The target is the 1,4-alpha-glucan-branching protein of Enterobacterales.

Target sequence: MSDRIDRDVINALIAGHFADPFSVLGMHKTTAGLEVRALLPDATDVWVIEPKTGRKLAKLECLDSRGFFSGVIPRRKNFFRYQLAVVWHGQQNLIDDPYRFGPLIQENGCLAII

Starting nanobody, numbered sequentially along its chain: QVQLQESGGGLVQAGGSLRLSCAASGSTSGIIFMGWYRQAPGKEREFVAGIDITGIINYADSVKGRFTISRDNDTVYLQMNSLKPEDTAVYYCAADLLTTNPGGYVEEYWGQGTQVTVSS

Predicted structure:
């Protein structure tokens, strides 16, 4: 069973009251594997895209109609670069996930230097 | 279930051309991507070219300008011009199938591969 996000956390994210959106949004390792979570108001479809190939790796499930999306990326174990293909008003747009660097942020809020 | 059958591989001299084909059969209505990968001995499988359901095409940098991918229904073609010895590999067809699970689940299918050998 994948990790479930608390409804109160989703409500706080949507309202702009959640203190640490990087802890929920972006790419995270969960018990179900790699999971991408996004807040994209008014989006109807959201896909995780492999940039070099353009392949759709997963379609994110809409867990809240106000635009909270989440999905597990099959067959991937390590964090990787991705884009989101987002459908707004019938138009597909390719964007970088603003939270894509979440895995590089350590507990103290500093970016890990590689 | 989707089955992929590659054809068109062979031996060719450097500077020559080959055309690969991959025919998809079975339950093909959910295919959202078809493309080509290659694997040389001792190397990891690498992306060559792909075309998605919307017609967007991507190429690996190493083949841009020399290779052309095209699609006709459930068959994808790879026209390979100006071949180099470095292009020698087993070429695999790949397809992505979108299932109807909640949130969308993408299933990956592979062909058996076709050998391309480019002699100097």
């Amino acid at each position: 069973m994948s990790d479930r996000i608390d409804r109160d956390v989703i409500n706080a994210l949507i309202a702009g009251h959640f203190a640490d959106p990087f802890s929920v949004l972006g790419m995270h390792k969960t018990t179900a594997g790699l999971e991408v979570r996004a807040l994209l108001p008014d989006a109807t479809d959201v896909w995780v895209i492999e940039p070099k190939t353009g392949r759709k790796l997963a379609k994110l499930e809409c867990l809240d109609s106000r635009g909270f999306f989440s999905g597990v990326i099959p067959r991937r174990k390590n964090f990787f670069r991705y884009q989101l293909a987002v459908v707004w008003h019938g138009q597909q747009n390719l964007i970088d996930d603003p939270y894509r660097f979440g895995p590089l942020i350590q507990e103290n809020g500093c970016l890990a230097i590689i | 279930q989707v089955q992929l059958q590659e054809s068109g591989g062979g031996l060719v001299q450097a500077g020559g051309s080959l055309r690969l084909s991959c025919a998809a059969s079975g339950s093909t209505s959910g295919i959202i991507f078809m493309g080509w990968y290659r694997q040389a001995p001792g190397k990891e499988r690498e992306f060559v070219a792909g075309i998605d359901i919307t017609g967007i095409i991507n190429y690996a940098d190493s083949v841009k300008g020399r290779f052309t991918i095209s699609r006709d229904n459930d068959t994808v073609y790879l026209q390979m011009n100006s071949l180099k010895p470095e292009d020698t590999a087993v070429y695999y067809c790949a397809a992505d199938l979108l299932t109807t699970n909640p949130g969308g689940y993408v299933e990956e299918y592979w062909g058996q591969g076709t050998q391309v050998t480019v002699s100097s």

All structures and binding outcomes here are computed predictions, not measurements.

## Trial 1: positions 32 and 33

With Ile32 to Thr and Phe33 to Tyr, both in the binder's CDR1, the predicted interaction with the target is essentially unaffected. Tyr33 still rests against target Arg55, adds Thr53 and Gly54, and hydrogen bonds to the Thr53 backbone. However, Thr32 loses isoleucine's contact with target Lys56, and binder Tyr37 lets go of Arg55. Gains and losses may cancel. The starting design remains the template, the best design so far.

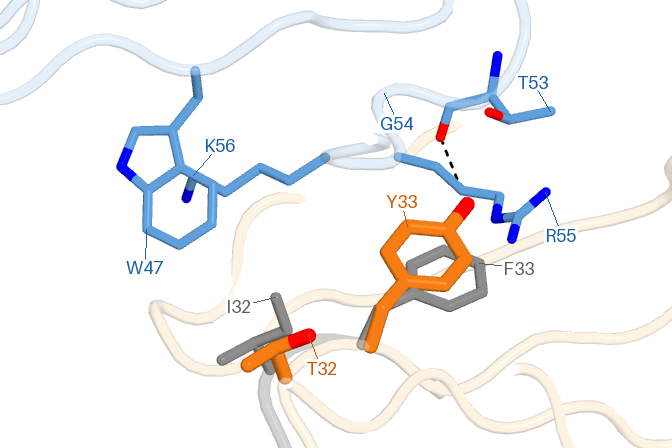
Ile32 to Thr and Phe33 to Tyr near target Thr53, Arg55 and Lys56, with old side chains gray, new ones orange and target residues blue. Dashes in these pictures mark polar contacts in a single prediction; the text counts only contacts that most of the models share.

## Trial 2: position 94

With Ala94 to Ser in CDR3, the target is predicted to be engaged about as well as by the template. Alanine only grazes target Arg55 and serine makes no lasting contact, so there seems little to gain or lose. The swap is not kept.

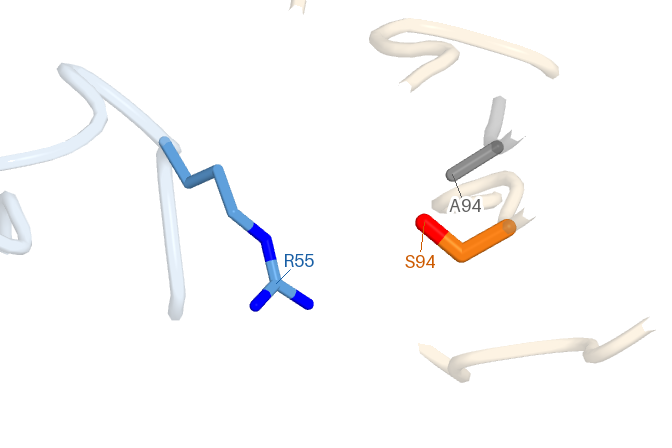
Ala94 to Ser beside target Arg55.

## Trial 3: positions 94 and 106

Here is what Ala94 to Glu and Val106 to Gly, both in CDR3, do to the binder: they sharply lower predicted affinity. No reliable complex emerges. Val106 normally leans on target Leu57 while its backbone hydrogen bonds to Arg75. Glycine removes that hydrophobic side chain, and glutamate puts a charge where only a methyl group sat. Either could be responsible, and both are dropped.

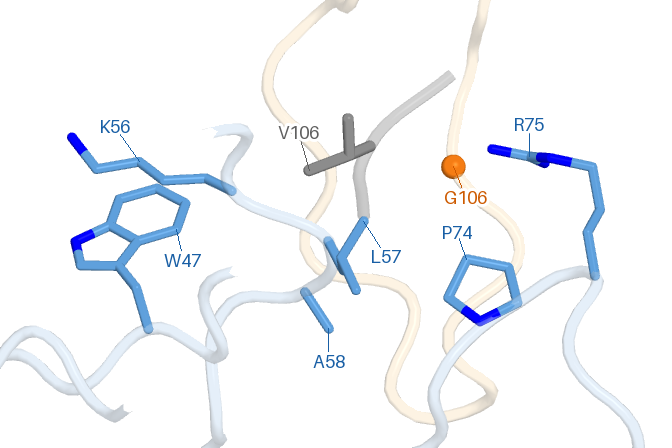
Val106 to Gly, laid onto the template's pose, near target Leu57 and Arg75.

## Trial 4: position 96

According to the prediction, the Asp96 to Ser variant binds far worse than the template, with no dependable placement on the target. This CDR3 aspartate forms a salt bridge with target Arg55. Neutral serine cannot replace it, which suggests that the charge pair anchors the interface. Asp96 stays.

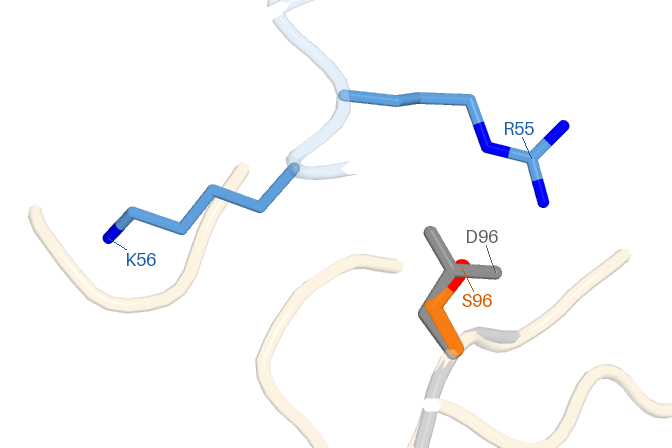
Asp96 to Ser, laid onto the template's pose, by target Arg55 and Lys56.

## Trial 5: positions 58 and 96

Consider Asn58 to His in CDR2 with Asp96 to Glu. Predicted affinity falls far below the template's, and the binding arrangement becomes uncertain. Asn58 normally hydrogen bonds to the backbone of target Thr53. Glutamate keeps the charge that pairs with target Arg55, but its extra length may spoil the geometry. The effects cannot be separated, and neither swap is kept.

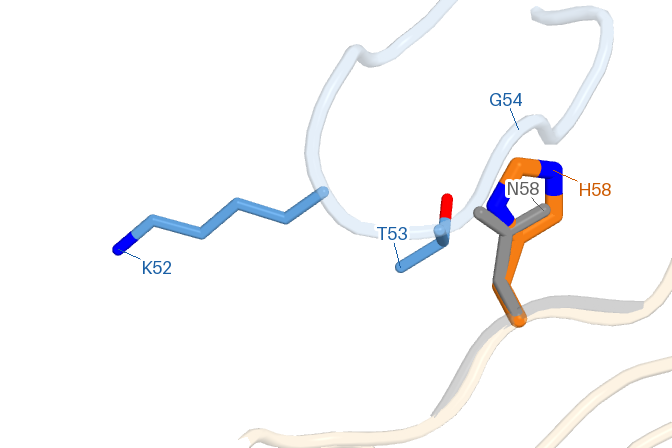
Asn58 to His, laid onto the template's pose, near target Lys52, Thr53 and Gly54.

## Trial 6: positions 96 and 104

With Asp96 to Trp and Gly104 to Ser, both in CDR3, the predicted interaction suffers badly, leaving no trustworthy model of the complex. Tryptophan replaces the acidic partner of target Arg55 with a bulky, neutral ring, while Gly104 only brushed target Lys59. Trial 4 makes the lost salt bridge the likelier cause. The template stands.

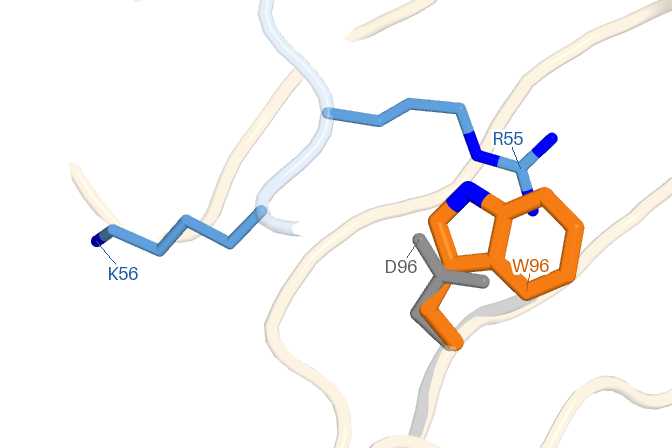
Asp96 to Trp, laid onto the template's pose, by target Arg55 and Lys56.

## Trial 7: position 104

With Gly104 to Arg in place, modelled binding is about as good as the template's. Arginine brings a positive charge close to target Lys59, but both side chains are flexible and may adjust enough to limit repulsion. Gly104 is retained.

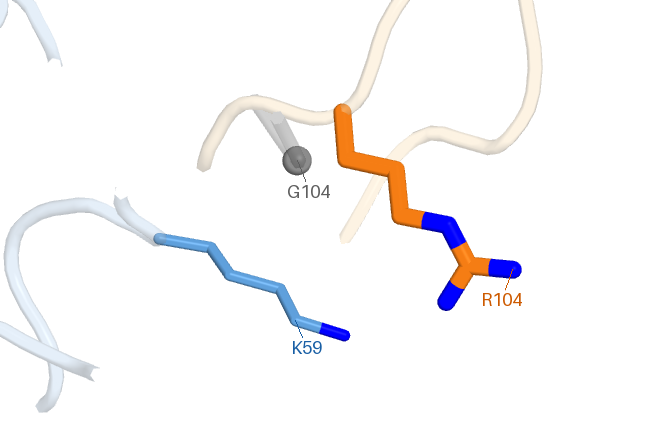
Gly104 to Arg beside target Lys59.

## Trial 8: position 103

Gly103 to Ser, in CDR3, raises predicted affinity. Glycine skims target Lys59, Leu60 and Glu61, and serine holds no steady contact. Binder Gly104 gains a backbone-to-backbone hydrogen bond with Lys59, but that also appears in trials 1 and 2 without benefit. The contacts alone do not explain the gain, though serine may steady the loop. This variant becomes the template.

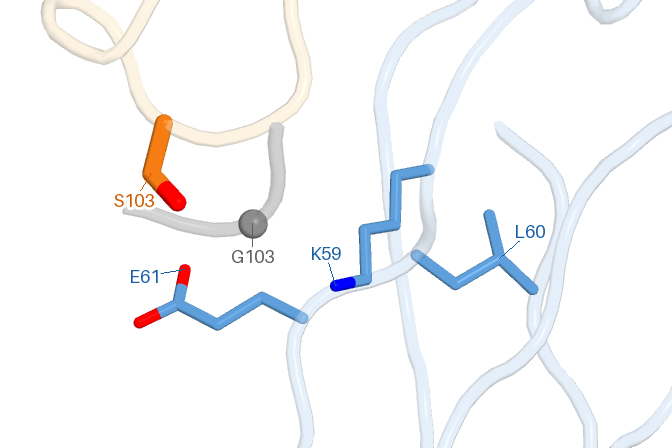
Gly103 to Ser near target Lys59, Leu60 and Glu61.

## Trial 9: position 58

According to the prediction, the Asn58 to Leu variant binds far worse than the template. Leucine still lies against target Thr53 but cannot hydrogen bond to its backbone as asparagine does. Leaving that polar group without a partner is probably costly, and a new contact between binder Tyr105 and target Val72 does not compensate. Asn58 stays.

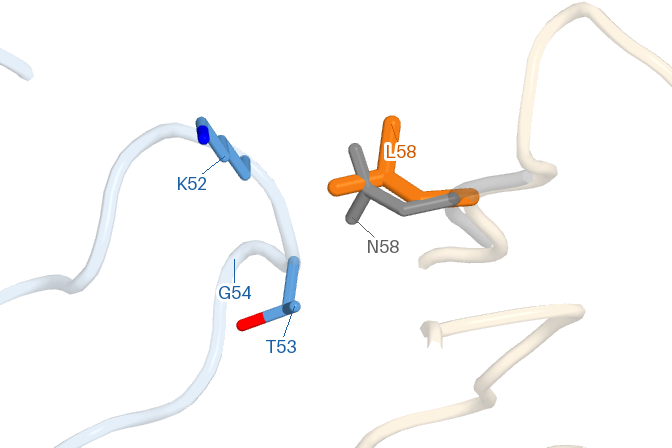
Asn58 to Leu near target Lys52, Thr53 and Gly54.

## Trial 10: position 54

Consider Thr54 to Phe in CDR2. Relative to the template, expected affinity is lowered. Threonine has no steady contact, and the ring only just reaches target Lys56, so it may add exposed hydrophobic surface for little return. The swap is dropped.

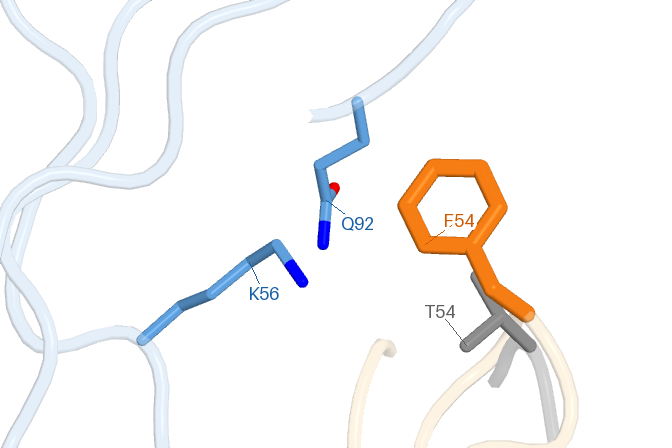
Thr54 to Phe near target Lys56 and Gln92.

## Trial 11: position 52

With Asp52 to Glu in CDR2, the predicted interaction suffers greatly, and the binder cannot be placed with confidence. In the template, Asp52 forms a salt bridge with target Lys56. Since glutamate has the same charge, side-chain length appears to matter here. Asp52 stays.

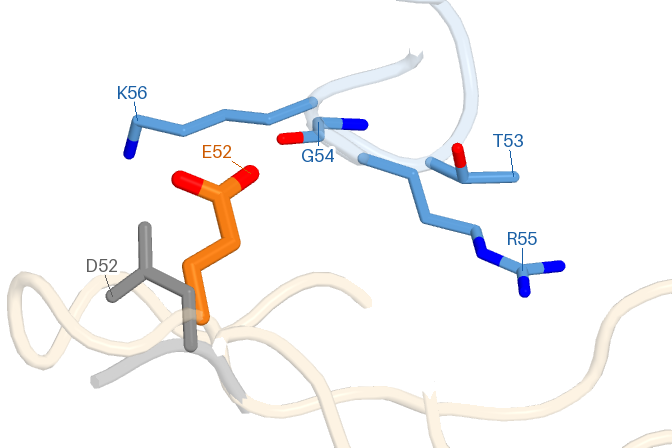
Asp52 to Glu, laid onto the template's pose, near target Arg55 and Lys56.

## Trial 12: positions 52 and 105

With Asp52 to Tyr and, in CDR3, Tyr105 to His, the target is predicted to be engaged far worse than by the template. No convincing complex is found. The first swap removes the charge facing target Lys56, and the second shrinks the ring resting on target Pro74. Given trial 11, the first could suffice, so histidine's effect is unknown. Neither is kept.

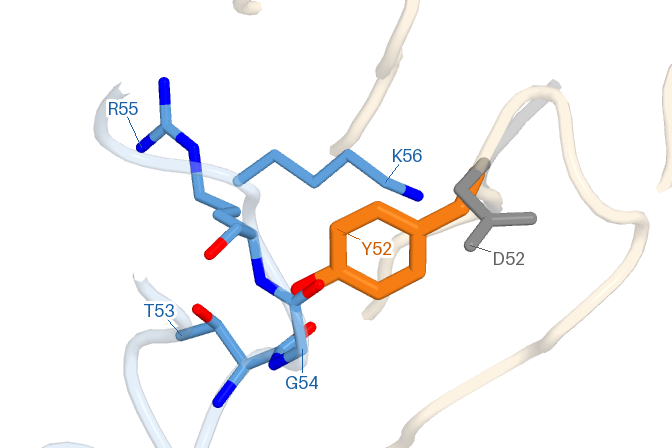
Asp52 to Tyr, laid onto the template's pose, near target Arg55 and Lys56.

## Trial 13: position 33

Here is what Phe33 to Trp does: it raises computed affinity. Tryptophan keeps the contact with target Arg55 and adds a hydrogen bond to the Thr53 backbone, while binder Asn58 gives up its own bond there. Binder Tyr37 also stops packing against Arg55. The indole probably suits this spot because it offers both a broad face for arginine and an NH donor. Trp33 joins the template.

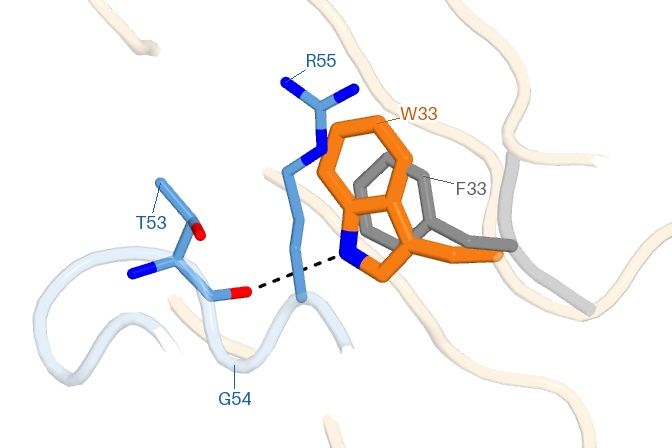
Phe33 to Trp by target Thr53, Gly54 and Arg55.

## Trial 14: positions 98 and 107

According to the prediction, the variant with Leu98 to Tyr and Glu107 to Asp, both in CDR3, binds better than the template. Tyr98 preserves leucine's contact with target Trp47 and extends to Lys59. Asp107 forms a salt bridge with target Arg75, which glutamate hardly reached. Either or both may help, and both are carried forward.

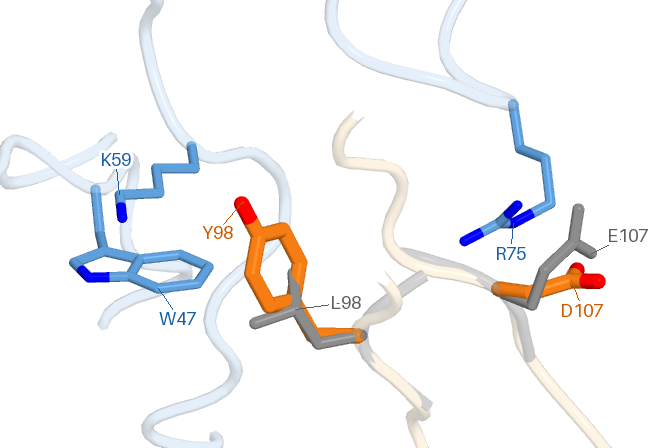
Leu98 to Tyr and Glu107 to Asp with target Trp47, Lys59 and Arg75.

## Trial 15: positions 106 and 107

Consider Val106 to Tyr with Asp107 to Phe. Predicted affinity drops far below the template's. Tyr106 spreads over target Trp47, Leu57 and Ala58 and hydrogen bonds to the Lys59 backbone. Yet both the backbone bond from position 106 and the salt bridge from 107 to target Arg75 vanish, and binder Tyr105 leaves target Pro74. The added packing apparently cannot offset these losses, and the template stands.

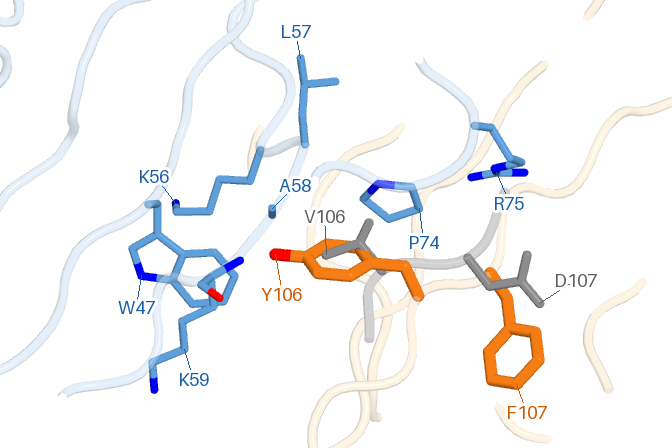
Val106 to Tyr and Asp107 to Phe near target Trp47, Leu57, Lys59 and Arg75.

## Trial 16: positions 54 and 58

With Thr54 to Phe and Asn58 to His, the predicted interaction suffers. Phe54 now meets target Gln92. His58 keeps asparagine's contacts with target Lys52 and Thr53, adds Gly54 and hydrogen bonds to the Pro51 backbone, but binder Asp107 loses its salt bridge to Arg75. Phe54 was already unfavorable alone, so histidine is not clearly to blame. Both swaps are dropped.

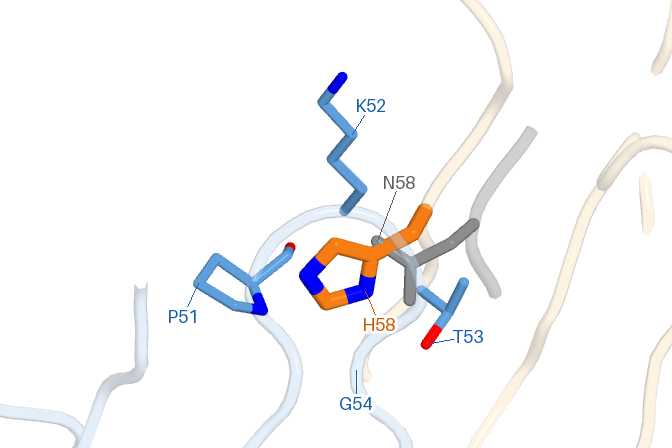
Asn58 to His near target Pro51, Lys52, Thr53 and Gly54.

## Trial 17: positions 33 and 58

With Trp33 to Tyr and Asn58 to Trp in place, modelled binding is worse than the template's. Tyr33 keeps the bond to the target's Thr53 backbone, and Trp58 bonds to the Pro51 backbone and reaches Leu94. Across the interface, binder Val106 loses target Leu57 and Asp107 loses Arg75. The new rings may shift the binder at CDR3's expense. Neither is kept.

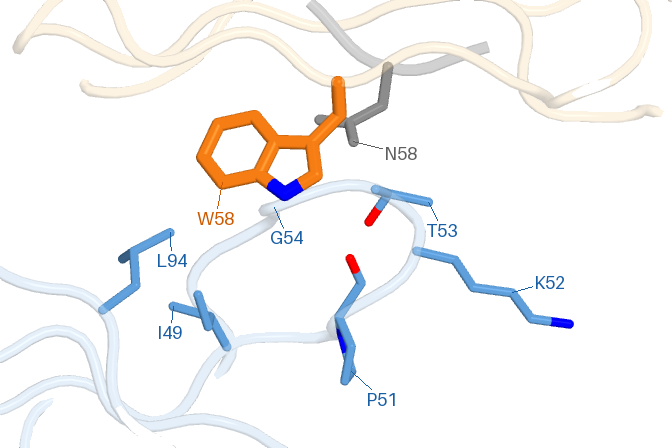
Asn58 to Trp near target Pro51, Thr53, Gly54 and Leu94.

## What the predictions favor

The best design comes from trial 14 and carries Phe33 to Trp, Leu98 to Tyr, Gly103 to Ser and Glu107 to Asp. It is predicted to bind far better than the start, with a confidently modelled interface.

Final sequence: QVQLQESGGGLVQAGGSLRLSCAASGSTSGIIWMGWYRQAPGKEREFVAGIDITGIINYADSVKGRFTISRDNDTVYLQMNSLKPEDTAVYYCAADLYTTNPSGYVDEYWGQGTQVTVSS

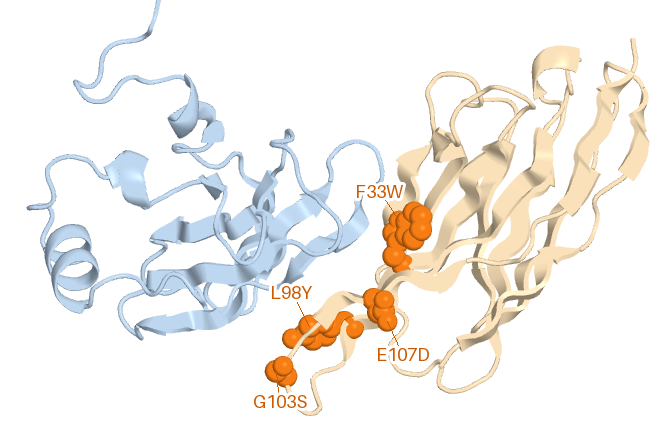
The final complex, with the target pale blue, the binder pale orange and side chains that differ from the start as orange spheres.

The predictions favor acidic partners for the target's arginines. Target Arg55 pairs with binder Asp96 and Glu108, takes a hydrogen bond from Tyr37 and lies against Trp33. Target Arg75 pairs with binder Asp107 and hydrogen bonds to Tyr105 and the Val106 backbone. Binder position 52 also prefers aspartate, although its bridge to target Lys56 is not seen in every model, including the final one.

Around these charges, the favored binder has a ring that donates a hydrogen bond at 33, asparagine at 58 and serine at 103. Its hydrophobic contacts put Ile32 on target Lys56, Phe47 on Thr53, Tyr98 on Trp47, Tyr105 on Pro74 and Val106 on Leu57.

The predictions argue against replacing binder Asp52 or Asp96, against leucine at 58 or phenylalanine at 54, and against extra packing that comes at the cost of the hold on target Arg75.